Mutational analysis of a minibinder against a bacterial NMD3 family protein

The target was a bacterial NMD3 family protein, or possibly one domain of it, with the sequence: MNGDTGKNHSRLDKMIQEHRNDPYFMRAKYSQPAVCRECGVVFDGGIFQWMKNPPEEAELMTCPACSRIKEDYTGGMITLEGDFLQEHWEDIRNLIENVEKREVARRPLERIMEIRKEDDGSVIIRTTYEHLARGIADAIHRAHKGDLDIKYPSEDKYVLAHWRRDR

The starting binder was a 64-residue minibinder with the sequence: QEDEYPIFDRKKRGPLGYIELVAEGMSREERVEFYENMIKLAKRIGDEEMLERVEELYRKFLSQ

Predicted complex (target, then binder):
């Protein structure tokens, strides 16, 4: 413990609780410090973080985000469709990229897993966790309006977002 | 020609593209240090494809 036992205890409890619903975190039992052999994110101080100087003594591991990507385990899915999507795809794609860039910096495990264009012109986006999917869907709706429907079909922190704009 | 968003097709190649996204949030001096440390990490890991990718990103950064 540091010098503030009450504050440190509360902070540690919250960090453990934040990860308890993630089977990839609980299953792995990460050492500290550890660095992901796939993306370079560091687990230290109870959090996953990007470091300019990953500790040389850090144990190699695979972080929960990279594990989800390997196993195709999705935390969020966004479906985009409509004539406006087709006509403005470049702007919408840039917005999606910018949201991920901002969120990955703050929440290193929040990743886009796939962006796929379907035969009917709709676009499917899959993310590792629900927060980024919600953030992308909200950003598109804020910037371009349209009709947004968000559902949480289970208690496993999974989100389904559907956005449509024809005009 | 289908225009997929290639830096986000993680299933085939893993998240090598995230190194570049992370670096975009850093100052120039921070990026130099970061890339040098990522090269050290790639060498420690022993993944030649990762090392080549990081060195390519560093070259691109240095050339703008």
């Amino acid at each position: 413990m540091n010098g503030d036992t009450g504050k440190n205890h509360s902070r540690l409890d919250k960090m453990i609780q934040e990860h308890r619903n993630d089977p990839y975190f609980m299953r792995a039992k990460y050492s500290q410090p550890a660095v992901c052999r796939e993306c370079g994110v560091v687990f230290d101080g109870g959090i996953f973080q990007w470091m300019k100087n990953p500790p040389e003594e850090a144990e190699l591991m695979t972080c929960p985000a990279c594990s989800r990507i390997k196993e195709d385990y999705t935390g969020g899915m966004i479906t985009l469709e409509g004539d406006f999507l087709q006509e403005h795809w470049e702007d919408i794609r840039n917005l999606i990229e910018n949201v991920e860039k901002r969120e990955v910096a703050r929440r290193p495990l929040e990743r886009i897993m796939e962006i796929r264009k379907e035969d009917d012109g709709s676009v499917i986006i899959r993310t590792t966790y629900e927060h980024l999917a919600r953030g992308i869907a909200d950003a598109i709706h804020r910037a371009h309006k349209g009709d947004l429907d968000i559902k949480y079909p289970s208690e496993d922190k999974y989100v389904l977002a559907h956005w449509r704009r024809d005009r | 020609q289908e225009d997929e968003y290639p830096i986000f097709d993680r299933k085939k190649r893993g998240p090598l593209g995230y190194i570049e996204l992370v670096a975009e949030g850093m100052s120039r001096e921070e990026r130099v240090e970061f890339y040098e440390n990522m090269i050290k990490l790639a060498k420690r890991i022993g993944d030649e494809e990762m090392l080549e990718r990081v060195e390519e990103l560093y070259r691109k950064f240095l050339s703008q």

The modeled site combined a target strand around Ile115, a helix bearing Glu100, Lys101 and Val104, a loop from Trp50 to Pro54, and a patch formed by Val35, Arg37 and Leu60. All structures were computed rather than measured, so every effect on binding is a prediction. Each variant was made by mutating the parent sequence, meaning the best binder up to that point.

Modeling suggested that, upon mutation of Glu2 to Arg, the binder retained its affinity. Neither side chain made steady contact with the target from this loop position, which may explain why the charge reversal was tolerated despite some contact changes elsewhere. The mutation was not kept.

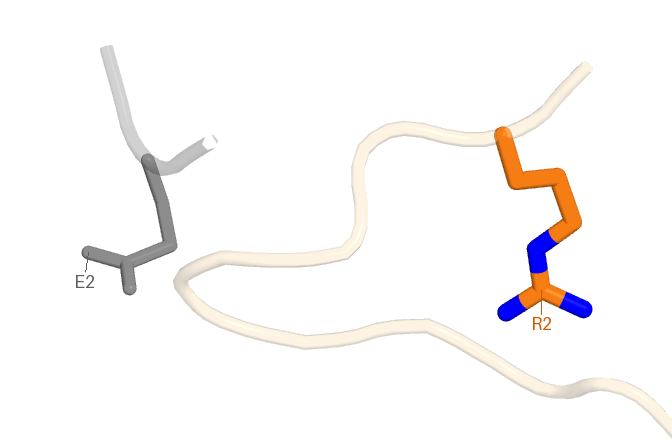
Glu2 to Arg, with the old binder laid onto the new pose, the old side chain gray and the new one orange; target residues, otherwise blue, are too distant to appear. Only one of the repeated predictions is pictured each time, with dashes for its possible hydrogen bonds; the text counts only contacts that most of the models share.

With Tyr5 to Asn in place, predicted binding was about the same as for the parent sequence. Tyr5 had grazed target Ile115, whereas Asn5 formed a backbone hydrogen bond with target Lys117. Binder Asp9 also came near the like-charged target Glu114, possibly offsetting any gain. The parent sequence was unchanged.

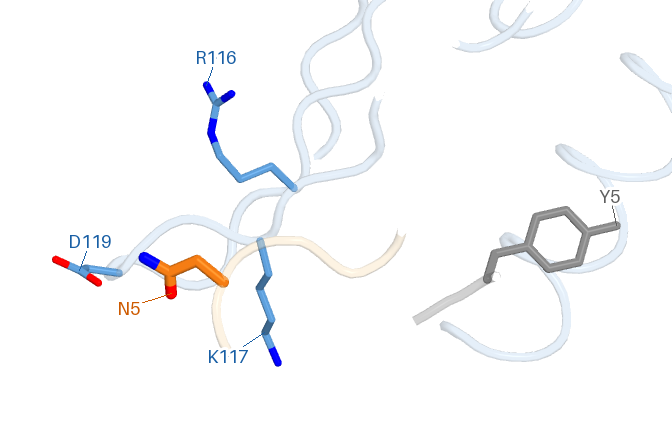
Tyr5 to Asn near target Arg116, Lys117 and Asp119, with the old binder laid onto the new pose.

Carrying Tyr18 to Arg, the binder formed a far weaker predicted interaction than the parent sequence. Tyr18, in the first helix, had hydrogen-bonded to target Glu100 and rested against target Val104 and Arg111. The variant could not be placed reliably, so repulsion from target Arg111 was only a possible cause. It was discarded.

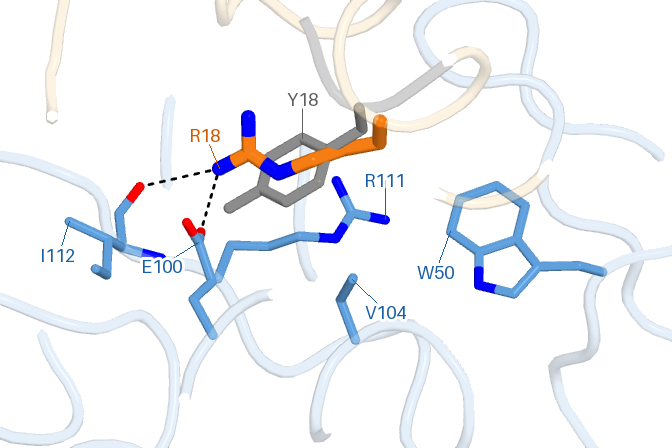
Tyr18 to Arg among target Trp50, Glu100, Val104 and Arg111.

The binder bearing Ile45 to Leu was predicted to bind less well than the parent sequence and was dropped. In the second helix, Ile45 had touched target Arg37 and Leu60. Leucine reached only Leu60, the pose shifted, and binder Arg44 lost its own contact with that residue, suggesting that side-chain branching mattered here.

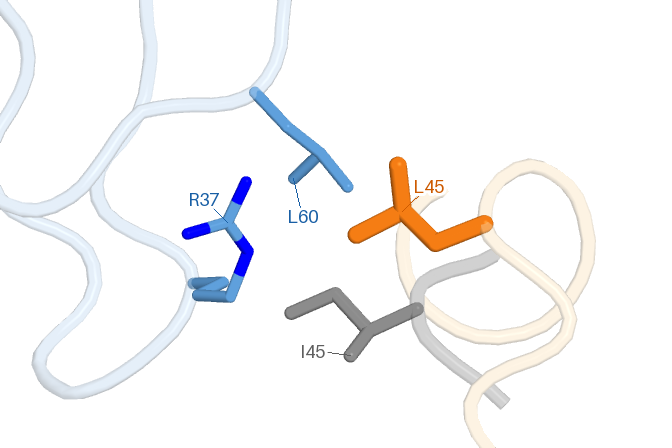
Ile45 to Leu beside target Arg37 and Leu60.

Modeling suggested that, upon mutation of Tyr18 to Ile, the binder gained a great deal of affinity. Isoleucine gave up the hydrogen bond to target Glu100 but stayed against target Val104 and Arg111 and reached target Trp50. Binder Ile7 also gained contacts with target Trp89, Ile115 and Lys117. A compact hydrophobic side chain apparently suited this surface better than a long, polar-tipped one. This variant became the parent sequence.

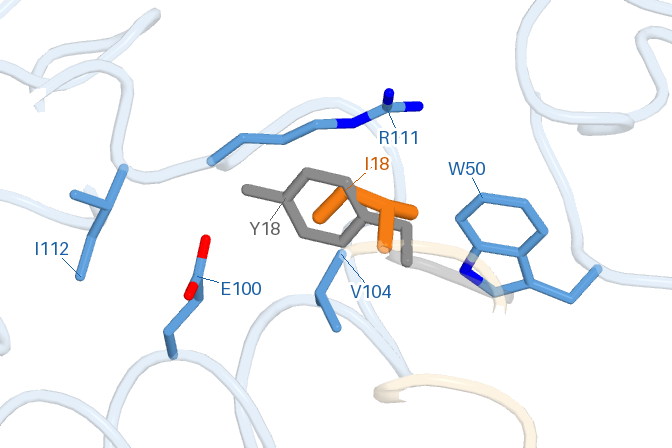
Tyr18 to Ile among target Trp50, Glu100, Val104 and Arg111.

With Phe8 to Met, Ile18 to Asn and Glu30 to His in place, computed binding was far weaker, and the parent sequence stood. Met8, in the binder's strand, lost the backbone hydrogen bond to target Ile115 and most of the packing. Asn18 kept isoleucine's neighbors but set a polar amide among them, and His30 lost the salt bridge to target Lys52. Any of these could have contributed.

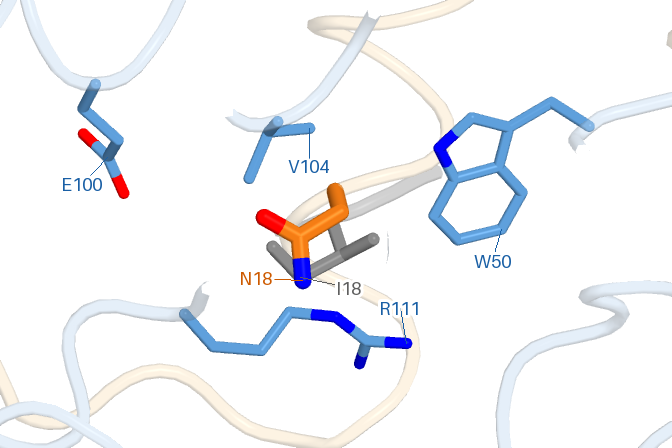
Ile18 to Asn among target Trp50, Glu100, Val104 and Arg111.

Carrying Pro6 to Arg, Phe8 to Ile and Pro15 to Gly, the binder formed a stronger predicted interaction than the parent sequence. Arg6 replaced a glancing contact with a salt bridge to target Glu114. Ile8, of a type that favors strands, packed less widely but stayed paired with target Ile115. Gly15 largely withdrew from target Glu38, Cys39 and Cys66, while binder Arg13 gained a salt bridge to that glutamate. No single mutation could be credited, and all three entered the parent sequence.

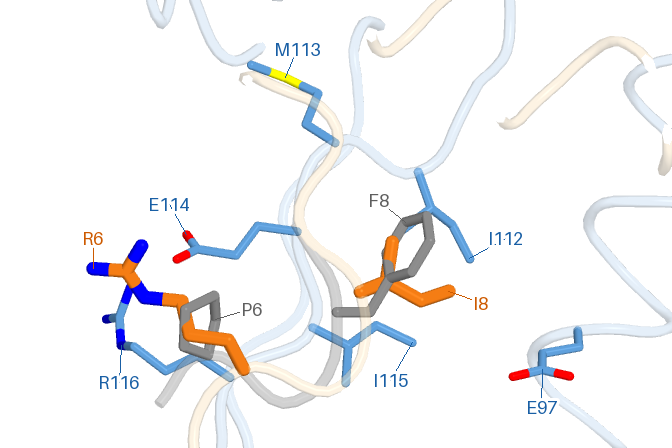
Phe8 to Ile and Pro6 to Arg along target Ile112 through Arg116.

The binder bearing Glu4 to Pro, Tyr5 to Asn and Arg44 to Lys was expected to bind less well and was not kept. Pro4 lost a faint contact with target Lys117, while Asn5 preserved the backbone bond to it. Lys44 no longer lay against target Leu60, and binder Arg6 approached the like-charged target Arg116. These effects were not separable in this variant.

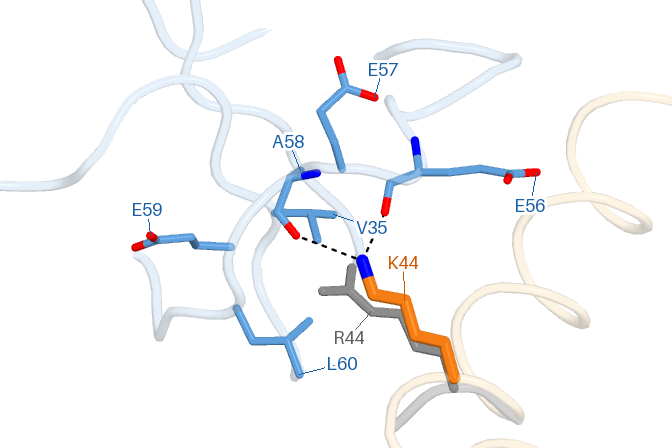
Arg44 to Lys near target Val35, Glu56, Ala58 and Leu60.

Modeling suggested that, upon mutation of Glu4 to Pro, Leu21 to Met and Arg53 to Lys, the binder retained its affinity. Pro4 and Lys53 had no steady target partners, and Met21, in the first helix, met target Glu100, Lys101 and Val104 as leucine had. None was carried forward.

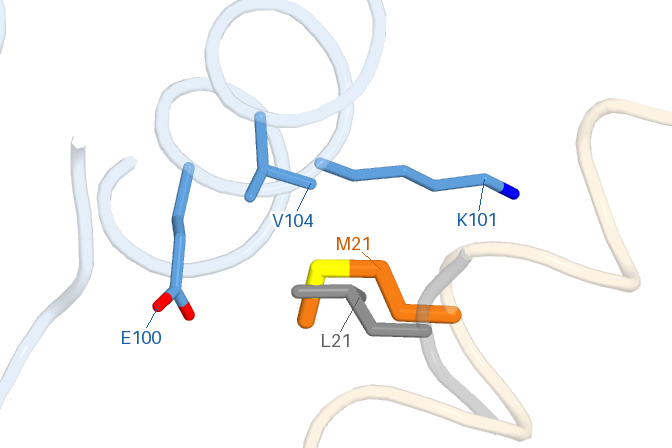
Leu21 to Met against target Glu100, Lys101 and Val104.

With Glu4 to Pro, Leu21 to Met and Met38 to Leu in place, predicted binding was weaker than for the parent sequence, which was retained. Met38 had reached target Pro54 from the second helix, whereas Leu38 only brushed target Gly40. Because the other mutations had just been tolerated, the shorter, branched leucine was the likeliest cause, although it was not tested alone.

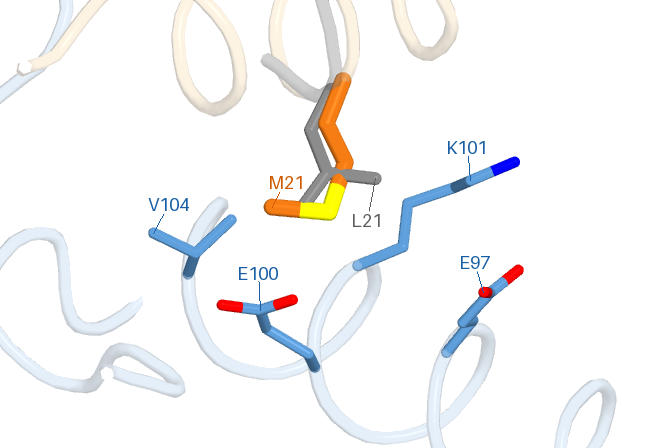
Leu21 to Met near target Glu97, Glu100, Lys101 and Val104.

Carrying only Leu21 to Met, the binder formed a modeled interaction that roughly matched that of the parent sequence. The side chain kept the same partners, suggesting that either hydrophobic residue could serve. Binder Glu24 gained a salt bridge to target Lys101 as binder Glu30 lost its bridge to target Lys52. Leu21 was kept.

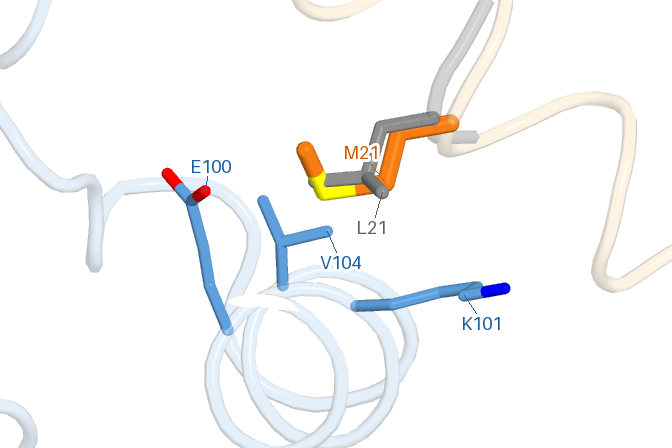
Leu21 to Met beside target Glu100, Lys101 and Val104.

The binder bearing Arg44 to Lys alone was predicted to bind less well and was set aside. From the second helix, arginine had hydrogen-bonded to the target backbone at Glu56 and Ala58 and leaned on target Leu60. Lysine kept only the Glu56 bond, implying that arginine's reach and broad guanidinium group mattered beyond its charge.

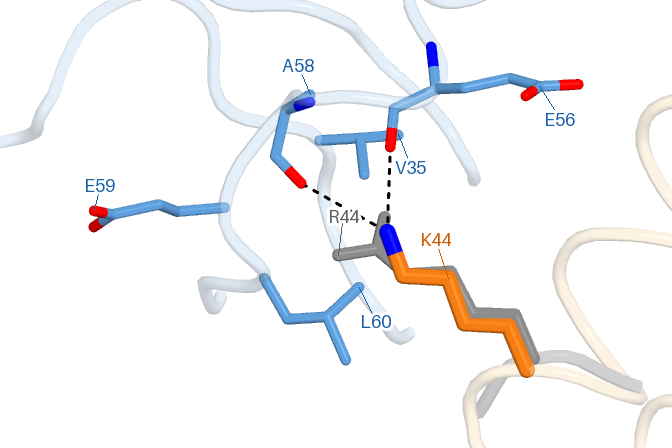
Arg44 to Lys beside target Val35, Glu56, Ala58 and Leu60.

Modeling suggested that, upon mutation of Phe34 to Tyr, affinity was essentially unchanged. Either ring lay against target Lys52 from the second helix, and the added hydroxyl found no hydrogen-bonding partner on the target. Phe34 stayed.

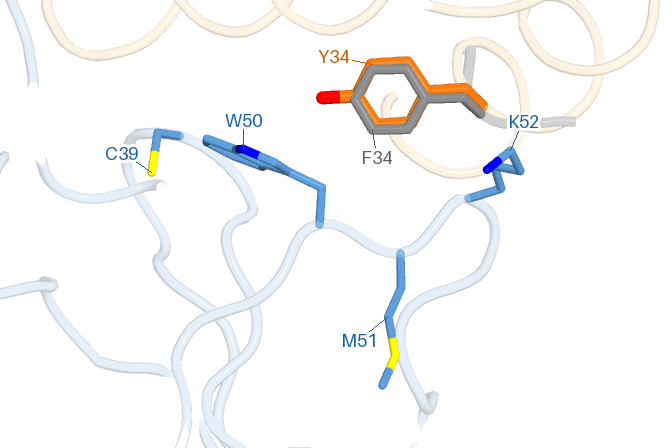
Phe34 to Tyr near target Cys39, Trp50, Met51 and Lys52.

With Ile8 to Tyr, Val22 to Trp and Asn37 to Ile in place, computed binding was far weaker, and the variant was rejected. Tyr8 had no steady target contact, and backbone bonds from binder Tyr5 and Ile7 disappeared. Trp22 added target Met51 to its contacts, while Ile37 lost asparagine's hydrogen bond to the backbone of target Lys52. Disrupted strand pairing was a plausible cause, but no mutation was isolated.

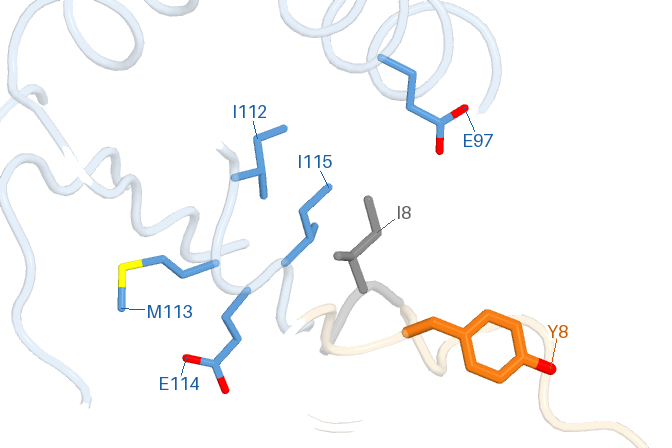
Ile8 to Tyr near target Glu97 and Ile112 through Ile115.

Carrying Arg10 to Val, the binder formed a weaker predicted interaction than the parent sequence. This loop arginine had made a salt bridge to target Glu100 and hydrogen bonds to the target backbone at Ile112 and Met113. Valine kept none of these, and binder Tyr5 and Ile7 also lost contacts. Arg10, which appeared to anchor the segment, was retained.

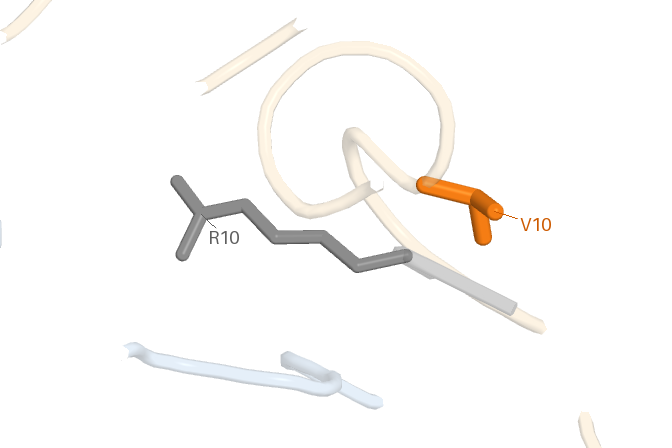
Arg10 to Val, with the old binder laid onto the new pose and no target residue near enough to draw.

The binder bearing Glu4 to Gln, Val22 to Tyr and Glu33 to Asn was expected to bind far less well and was discarded. Gln4 had no steady partner, Tyr22 still met target Trp50, and Asn33 lost contact with target Lys52. Binder Arg13, Arg44 and Ile45 also lost contacts. Added bulk at position 22 may have unsettled the fit, but the contacts did not establish this.

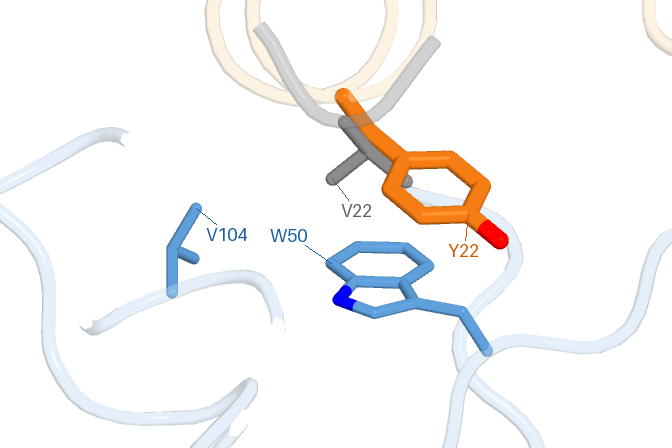
Val22 to Tyr beside target Trp50 and Val104.

Modeling suggested that, upon mutation of Ser27 to Thr, the binder retained its affinity. Neither residue steadily engaged the target from this loop, consistent with a neutral exchange. The parent sequence stood.

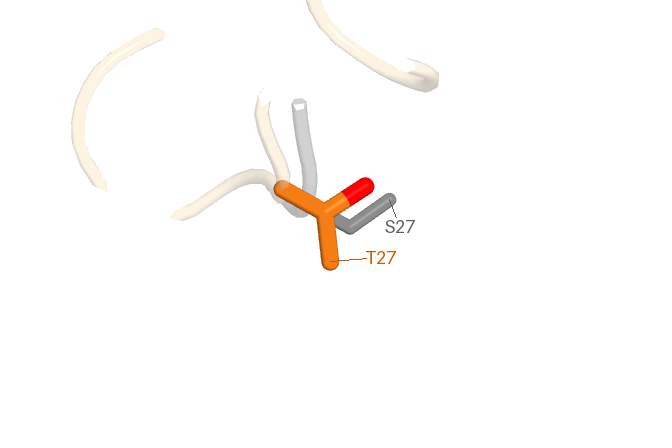
Ser27 to Thr, with no target residue near enough to draw.

With Arg6 to Leu, Ile8 to Leu and Ile18 to Tyr in place, predicted binding was far weaker, and none was kept. Leu6 touched target Glu114 but could not form a salt bridge, while Leu8 preserved strand pairing. Tyr18 regained its bond to target Glu100 but lost target Trp50. This agreed with the earlier preference for Ile18, although the other mutations may have contributed.

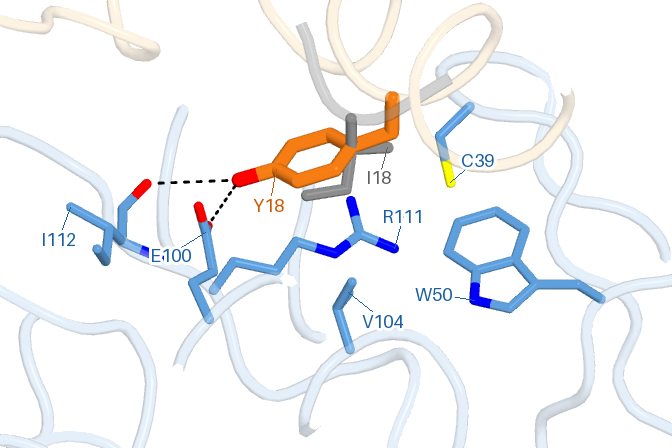
Ile18 to Tyr among target Trp50, Glu100, Val104, Arg111 and Ile112.

Carrying Glu33 to Ser, the binder formed a weaker modeled interaction than the parent sequence, which again stood. Glu33, in the second helix, had lain against target Lys52, which serine scarcely reached, and binder Glu30 also lost its packing there. A long acidic side chain probably suited this lysine better.

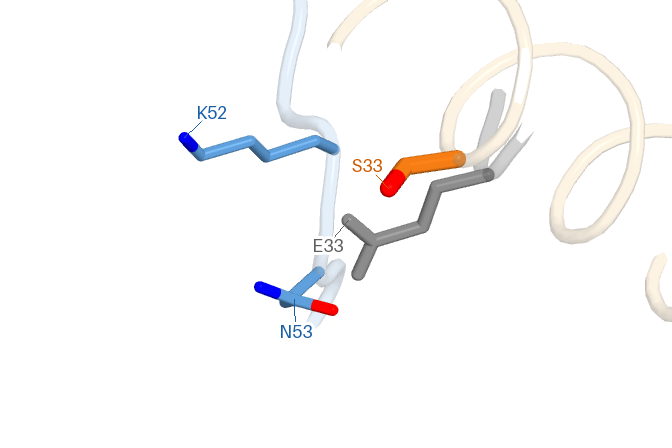
Glu33 to Ser beside target Lys52 and Asn53.

The best design overall carried Pro6 to Arg, Phe8 to Ile, Pro15 to Gly and Tyr18 to Ile. It had a confidently modeled interface and was predicted to bind far better than the starting binder. Its sequence was: QEDEYRIIDRKKRGGLGIIELVAEGMSREERVEFYENMIKLAKRIGDEEMLERVEELYRKFLSQ

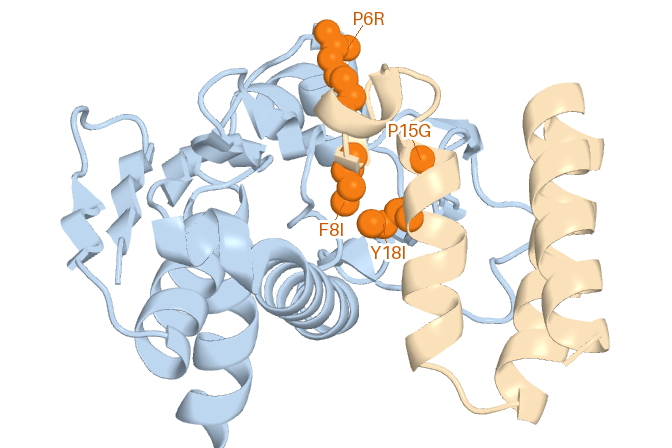
The final complex, with the target pale blue, the binder pale orange and side chains that differ from the start as orange spheres.

Overall, the predictions favored a compact hydrophobic residue at binder position 18, facing target Trp50 and Arg111. They also favored a binder strand with Ile7 and Ile8 paired to target Ile115, flanked by Arg6 and Arg10 facing target Glu114 and Glu100, although only Arg10 among these was tested alone. Along the binder's second helix, they preferred Glu33 against target Lys52, Arg44 and Ile45 around target Leu60, and probably Met38 against target Pro54. Binder position 21 accepted Leu or Met, and position 34 Phe or Tyr. The predictions argued against Tyr or Arg at binder position 18, short side chains at 10 and 33, and the seemingly conservative Lys44 and Leu45. Large aromatics at binder position 22 were also disfavored, though only in combination with other mutations.